The target is the bacterial phosphocarrier protein HPr.

Target sequence: MREEQVTIKDEFGMHLRSIMSLVEVAKSFKSEIVVQFGDEIADGKSPWALLALGIIAGSKITLRAEGDDENEAMAKLLQLAENNFIRPEESPK

Starting minibinder: SISMSAFLKLIDRFLNNGPIYGILMKVFKKILKKYLKKGDINDDNFEDFVDEVVEEFRKQAKAKGMSEDDIDEYADILRIILEEFYEINQ

A model of the two together, with the target as the first chain:
């Protein structure tokens, strides 16, 4: 099991676009992905559950990955978080 | 359905208006807690869910002093966003 804490730097927190990017990455791995915010958890592959967390700017969240590909999954999730949950194809020039 | 690029531009309409985005996030948290308590969002409850989100958004936007024309415009965009978000995540 891998577990890492990240801070949400986007001024709008985890919004619909961020959530879609996270879910897309999470679904590309077989590992179970969990996002924790405070006392609440959400399946990282569930867009509605993630939206319901209400993660705001400056929040610390915990990413958890568990499965055969957990190391690869965590590496990609941390890379995505570092880029403010913006996939490369969505980046402005 | 609309293109991903068009969909993301619609989301940006809300993000570029901080007060409206704040209203939307409060509405999502309130209504999703209600629906996810009973299960998942699915074909049986999606129309009711969208209607409740839009109605609550209209109510809170009106309380914040938004014009009826702006409320109507953002409510229409919100329906499109929710329908596309649901379709993408099927």
């Amino acid at each position: 099991m891998r577990e890492e804490q990240v801070t949400i730097k986007d001024e709008f927190g985890m919004h619909l676009r961020s959530i879609m990017s996270l879910v897309e990455v999470a679904k590309s791995f077989k590992s179970e992905i969990v996002v924790q915010f405070g006392d609440e958890i959400a399946d990282g592959k569930s867009p509605w559950a993630l939206l319901a967390l209400g993660i705001i700017a400056g929040s610390k969240i915990t990413l958890r990955a568990e499965g055969d590909d957990e190391n690869e999954a965590m590496a990609k999730l941390l890379q995505l978080a570092e880029n403010n949950f913006i996939r490369p194809e969505e980046s402005p020039k | 359905s609309i293109s991903m690029s068009a969909f993301l531009k619609l989301i940006d309409r809300f993000l570029n208006n901080g007060p409206i985005y704040g209203i939307l996030m409060k509405v999502f948290k309130k209504i999703l807690k209600k629906y996810l308590k009973k299960g998942d969002i699915n074909d049986d409850n999606f129309e009711d869910f969208v209607d409740e989100v839009v109605e609550e958004f209209r109510k809170q936007a009106k309380a914040k002093g938004m014009s009826e024309d702006d409320i109507d415009e953002y409510a229409d965009i919100l329906r499109i966003i929710l329908e596309e978000f649901y379709e993408i995540n099927q």

All structures and binding outcomes here are computed rather than measured.

## Round 1

We evaluate I11V, L15P and L36M. This binder is predicted to bind more weakly than its parent, the starting design. In helix 1, Val11 still meets HPr Leu16, but Pro15 gives up HPr Phe12 and His15 and may strain the helix. In helix 2, Met36 keeps target Trp48 but loses Ala49.

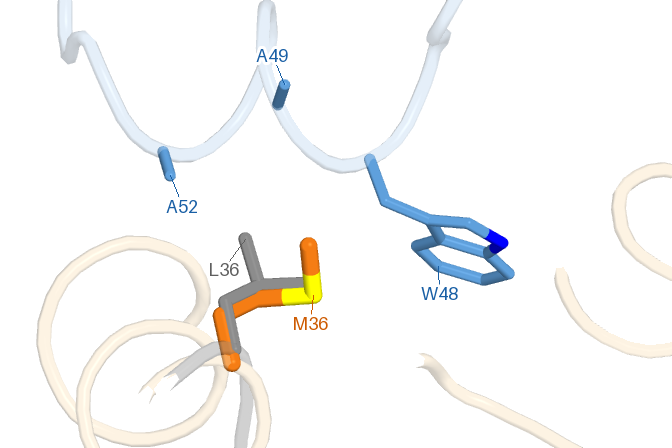
L36M beside HPr Trp48, Ala49 and Ala52, with the old side chain gray, the new one orange and target residues blue. Here and below, any dashes link polar atoms that lie close in one sampled model; the text counts only contacts that most of the models share.

## Round 2

If G18P, Y21Q and N89F were made, predicted binding would improve greatly. In helix 4, Asn89 reached only HPr Pro47, whereas phenylalanine also covers the target's hydrophobic Met20 and Val23. In helix 2, Pro18 gains HPr Phe12, and Gln21 stays against it without tyrosine's backbone hydrogen bond. Added nonpolar burial plausibly explains the joint gain. This becomes the parent.

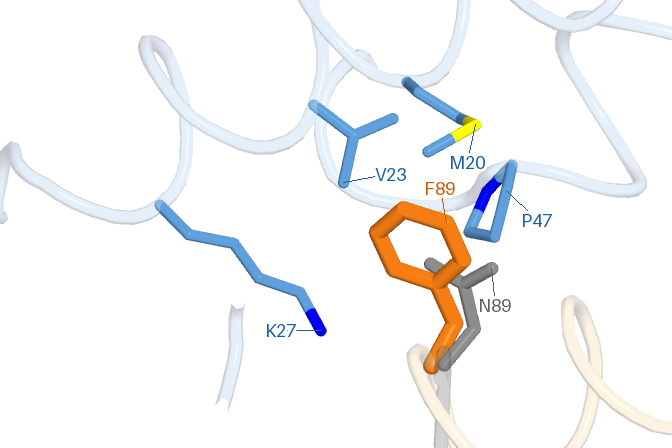
N89F beside HPr Met20, Val23, Lys27 and Pro47.

## Round 3

Consider L15F and L82V. Relative to the parent, modelled affinity falls. Binder Phe15 trades HPr Phe12 and Arg17 for Leu16, and the shorter Val82 in helix 4 hardly reaches HPr Trp48. Both sites stay hydrophobic, so shape and reach seem to matter.

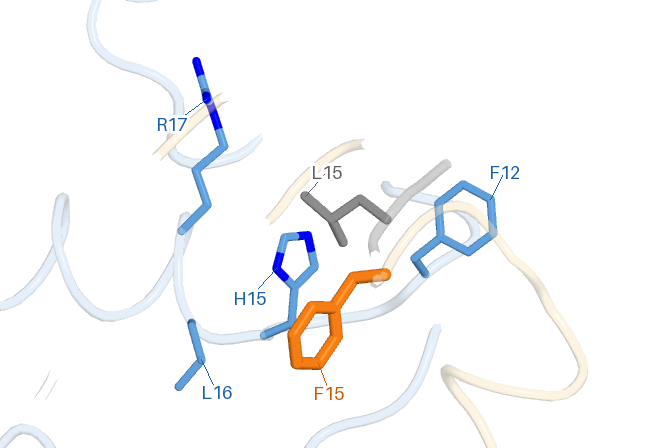
L15F beside HPr Phe12, His15, Leu16 and Arg17.

## Round 4

With D12L, P18G and K33E in place, the binder is predicted to fall far behind the parent. No reliable pose emerges. In the parent, Asp12 and Lys33 form salt bridges with HPr Arg17 and Glu40, and Pro18 rests on HPr Phe12. Removing one charge, reversing another and dropping the proline could all contribute.

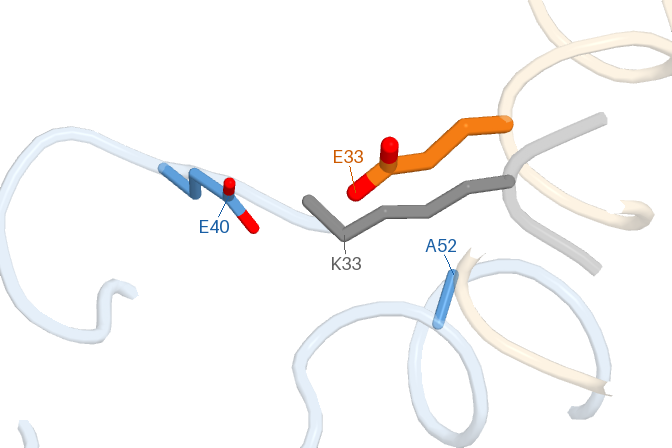
K33E beside HPr Glu40 and Ala52.

## Round 5

For L8F, L15M and M25K, the prediction is looser binding than the parent's. Phe8 in helix 1 adds HPr Met20, and Lys25 in helix 2 exchanges packing against HPr His15 for hydrogen bonds to the target backbone at Phe12, Met14 and Ile55. Binder Met15, however, loses HPr Phe12 and Arg17, which may outweigh those additions.

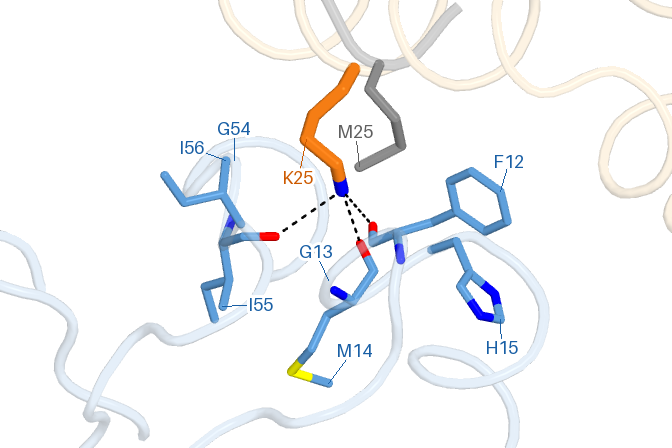
M25K beside HPr Phe12, Met14, His15 and Ile55.

## Round 6

We evaluate L8K, F49V and F89L. Computed binding is weaker than the parent's. Binder Lys8 gains salt bridges to HPr Glu24 and Glu90, but Val49 in helix 3 leaves HPr Trp48, and Leu89 retains only HPr Pro47. The new charge pairs apparently cannot replace the packing of two rings.

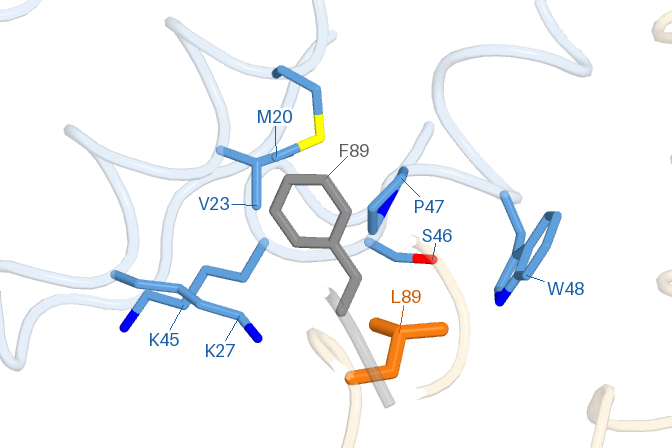
F89L beside HPr Met20, Val23 and Pro47.

## Round 7

If M4K and F28L were made, binding would be expected to improve. In helix 1, Met4 lay against HPr Met20; lysine instead pairs with the target's acidic Glu24 and Glu90. Leu28 in helix 2 keeps HPr Leu16 but loses Leu51. Charge complementarity is a plausible reason, though neither swap is tested alone. Both carry forward into the new parent.

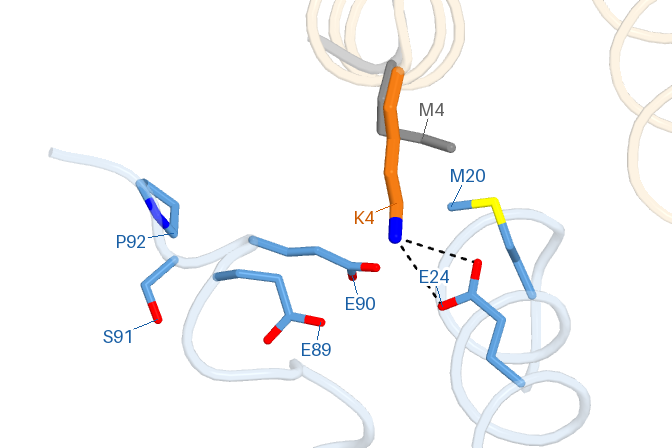
M4K beside HPr Met20, Glu24 and Glu90.

## Round 8

Consider L15M, L24Y and F46K. Predicted affinity drops far below the parent's. Tyr24 in helix 2 firms up a marginal contact with HPr Leu16, but Met15 again sheds HPr Phe12 and Arg17. In helix 3, Lys46 abandons target Trp48, whose indole probably prefers a nonpolar neighbour.

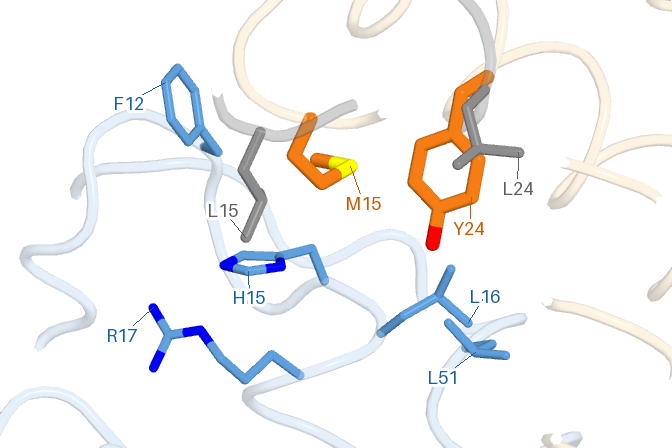
L15M and L24Y beside HPr Phe12, His15, Leu16 and Arg17.

## Round 9

With D12R, L28G and F85A in place, the modelled binder badly underperforms the parent. Binder Arg12 cannot pair with HPr Arg17, Gly28 loses HPr Leu16, and Ala85 in helix 4 loses HPr Pro47 and Leu51. The pose shifts, and the salt bridges of binder Lys4 go too.

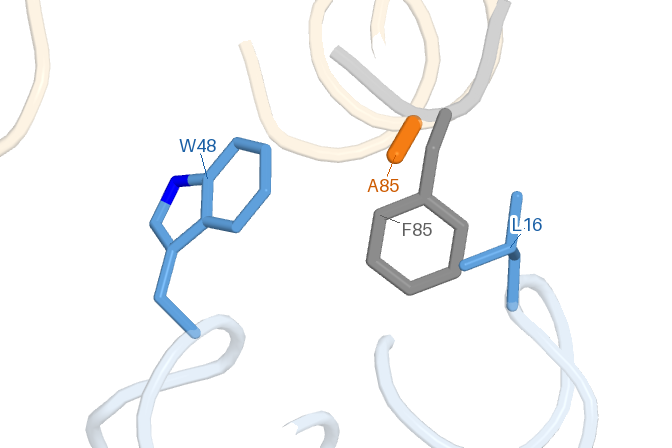
F85A beside HPr Leu16 and Trp48, with the parent laid onto the new pose.

## Round 10

For L8V, K29Y and L82M, much looser binding is predicted. Binder Val8 only grazes HPr Arg17 and Met20, where leucine packed, and Met82 moves from target Trp48 to Leu16. Tyr29 in helix 2 adds HPr Ala52 to its Gly54 contact, apparently too little compensation.

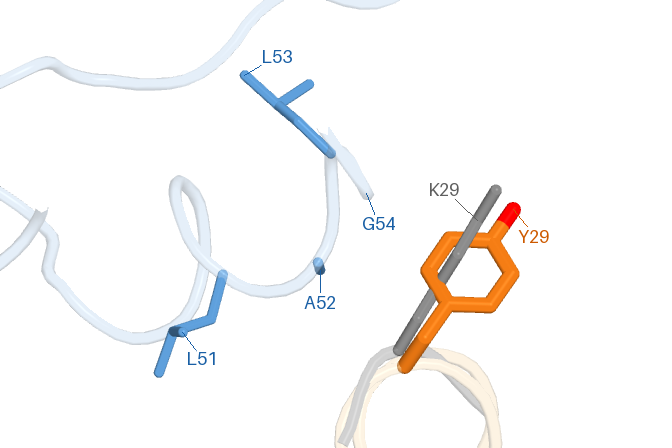
K29Y beside HPr Ala52 and Gly54.

## Round 11

We evaluate K29F, D40I and F85W. This binder is predicted to bind more weakly than the parent. Binder Phe29 adds HPr Ala52 and Leu53, while Trp85 trades HPr Leu51 for Ile19 and Met20. The binder's loop residue 40 loses a faint touch on HPr Trp48, and its Lys33 loses a hydrogen bond to the HPr Ala52 backbone. These mixed changes offer no clear explanation.

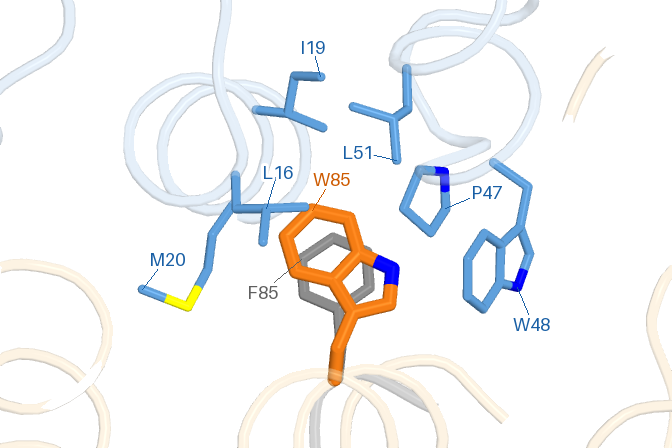
F85W beside HPr Leu16, Ile19, Met20, Pro47, Trp48 and Leu51.

## Round 12

If F46V, L82R and F85W were made, predicted binding would be severely compromised. The variant cannot be placed with confidence. All three parent residues touch HPr Trp48, so shrinking one, charging another and enlarging the third probably disrupts the pocket around that ring.

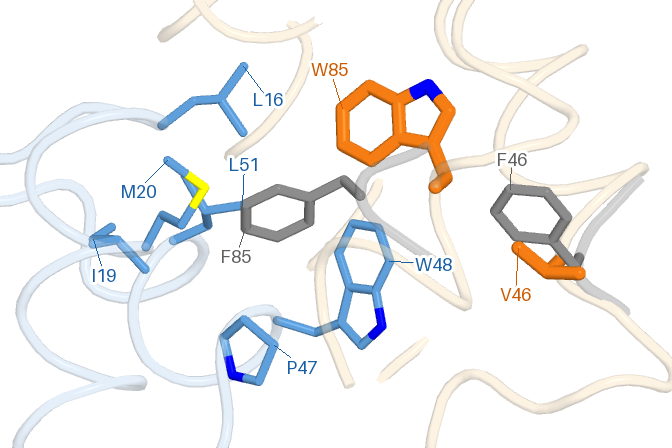
F85W and F46V near HPr Pro47 and Trp48, with the variant laid onto the parent's pose.

## Round 13

Consider K4L, L28M and I41E. Computed affinity falls sharply from the parent's, and the pose is uncertain. Leucine cannot make binder Lys4's salt bridges, and glutamate puts a charge where the binder's loop residue Ile41 met HPr Trp48. Either could hurt; the effect of binder Met28 is unclear.

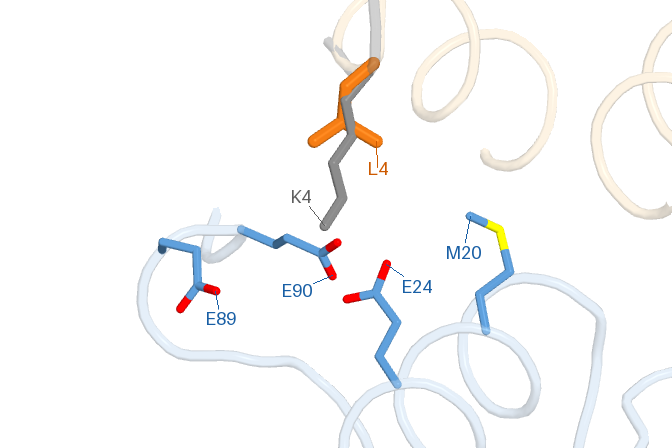
K4L beside HPr Met20, Glu24 and Glu90.

## Round 14

With F85H and F89M in place, the binder is expected to trail the parent by a wide margin. The more polar His85 lets go of HPr Leu16 and Leu51. Binder Met89 loses HPr Glu24, though it gains a backbone hydrogen bond with HPr Lys27. Thinner hydrophobic cover from helix 4 is a likely cause.

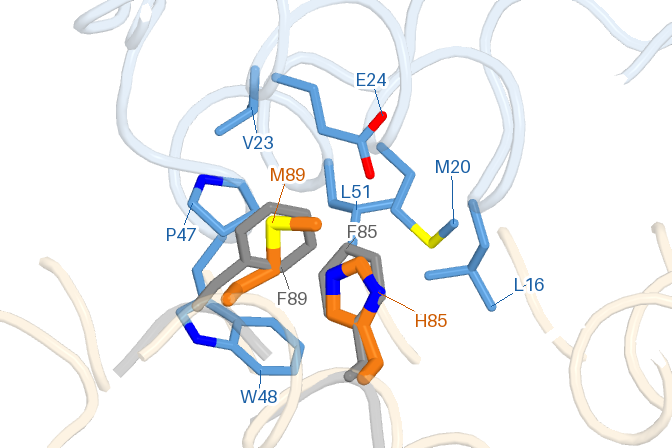
F89M and F85H beside HPr Leu16, Met20, Glu24, Pro47 and Leu51.

## Round 15

For L15M and L28R, the prediction is far looser binding than the parent's. Binder Met15 again holds only HPr His15. Arg28 leaves target Leu16 for Leu51, Ala52 and Gly54, which offer no countercharge. Binder Pro18, Met25 and Lys29 also lose contacts, suggesting that helix 2 sits less snugly.

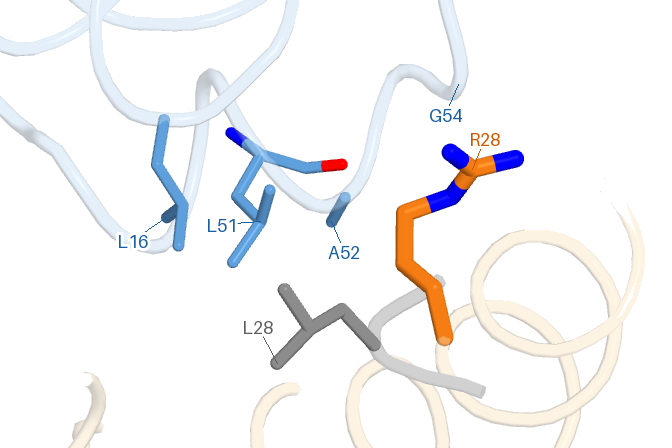
L28R beside HPr Leu16, Leu51, Ala52 and Gly54.

## Round 16

We evaluate D12E, L82F and F89W. Modelled binding is much weaker than the parent's. Binder Phe82 and Trp89 keep their partners, but Glu12 loses the salt bridge to HPr Arg17, and binder Leu15 parts from that arginine too. The acid's length may matter as well as its charge, though the bulkier rings could share the blame.

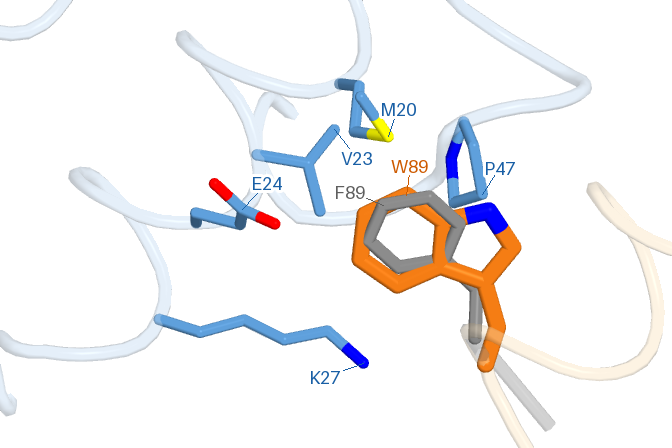
F89W beside HPr Met20, Val23, Glu24, Lys27 and Pro47.

## Round 17

If F7L, G22R and F85I were made, predicted binding would improve. Leu7 in helix 1 keeps HPr Met20, and Arg22 in helix 2 just brushes HPr Phe12. Binder Ile85 retains target Pro47 and Trp48 while trading Leu16 and Leu51 for Met20. Binder Ile11 now meets HPr Leu16 and Arg17, so the smaller side chains may let helix 1 settle, although Lys4 nears the like-charged HPr Arg87. All three swaps enter the new parent.

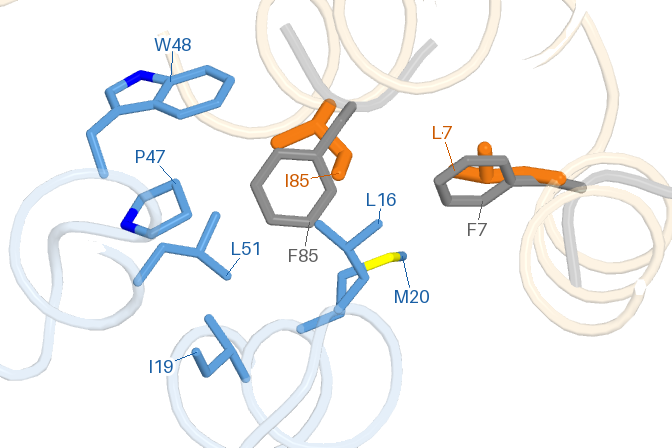
F85I and F7L beside HPr Leu16, Met20, Pro47 and Trp48.

## Round 18

Consider L15M and F89L. Relative to the parent, predicted affinity is lowered. Binder Met15 once more forfeits HPr Phe12 and Arg17. Leu89 makes a backbone hydrogen bond with HPr Lys27 but no longer packs against it or HPr Glu24, presumably lacking the ring's breadth.

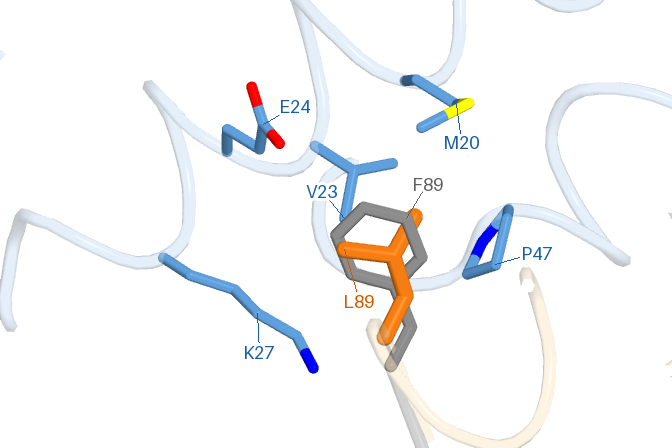
F89L beside HPr Met20, Val23, Glu24, Lys27 and Pro47.

## Round 19

With F49Y and F89W in place, the binder is predicted to underperform the parent. Binder Tyr49 still touches HPr Trp48, while Trp89 loses HPr Met20. That loss, or a hydroxyl in a nonpolar pocket, could be responsible.

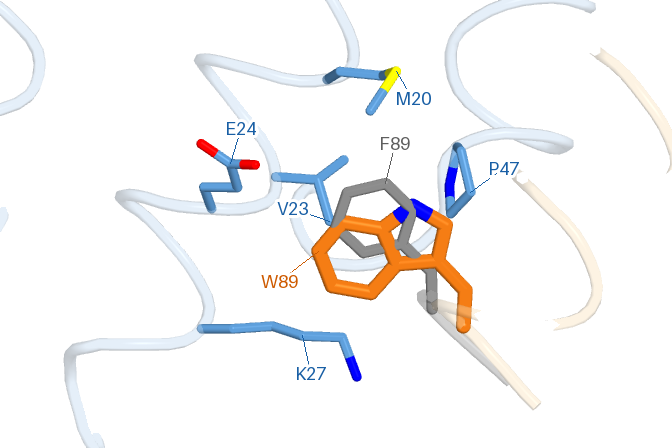
F89W beside HPr Met20, Val23, Glu24, Lys27 and Pro47.

## The final design

The best design comes from round 17 and is predicted to bind far better than the start. It carries M4K, F7L, G18P, Y21Q, G22R, F28L, F85I and N89F, and its interface is modelled with confidence.

Final sequence: SISKSALLKLIDRFLNNPPIQRILMKVLKKILKKYLKKGDINDDNFEDFVDEVVEEFRKQAKAKGMSEDDIDEYADILRIILEEIYEIFQ

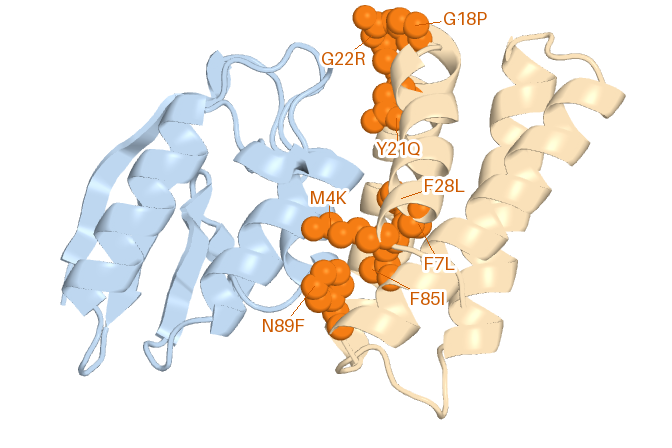
The final complex, with HPr pale blue, the binder pale orange and side chains that differ from the start as orange spheres.

## What HPr wants from a binder

Because swaps came in groups, individual preferences are inferences. The predictions favor a hydrophobic pocket for HPr Trp48, built from binder Leu32, Leu36, Ile41, Phe46, Phe49, Leu82, Ile85 and Tyr86. Beside it, they favor phenylalanine at binder position 89, spanning HPr Met20, Val23 and Pro47. Binder Leu15 and Pro18 cover HPr Phe12, and every replacement of Leu15 loses that contact. Medium aliphatic side chains at binder positions 7, 8, 11 and 28 suit the surface around HPr Leu16, Arg17 and Met20.

Around this core, the predictions favor complementary charges: binder Lys4 for HPr Glu24 and Glu90, Asp12 for HPr Arg17, and Lys33 for HPr Glu40. They argue against breaking these pairs, putting charge or valine into the Trp48 pocket, and enlarging binder position 85 or 89 to tryptophan.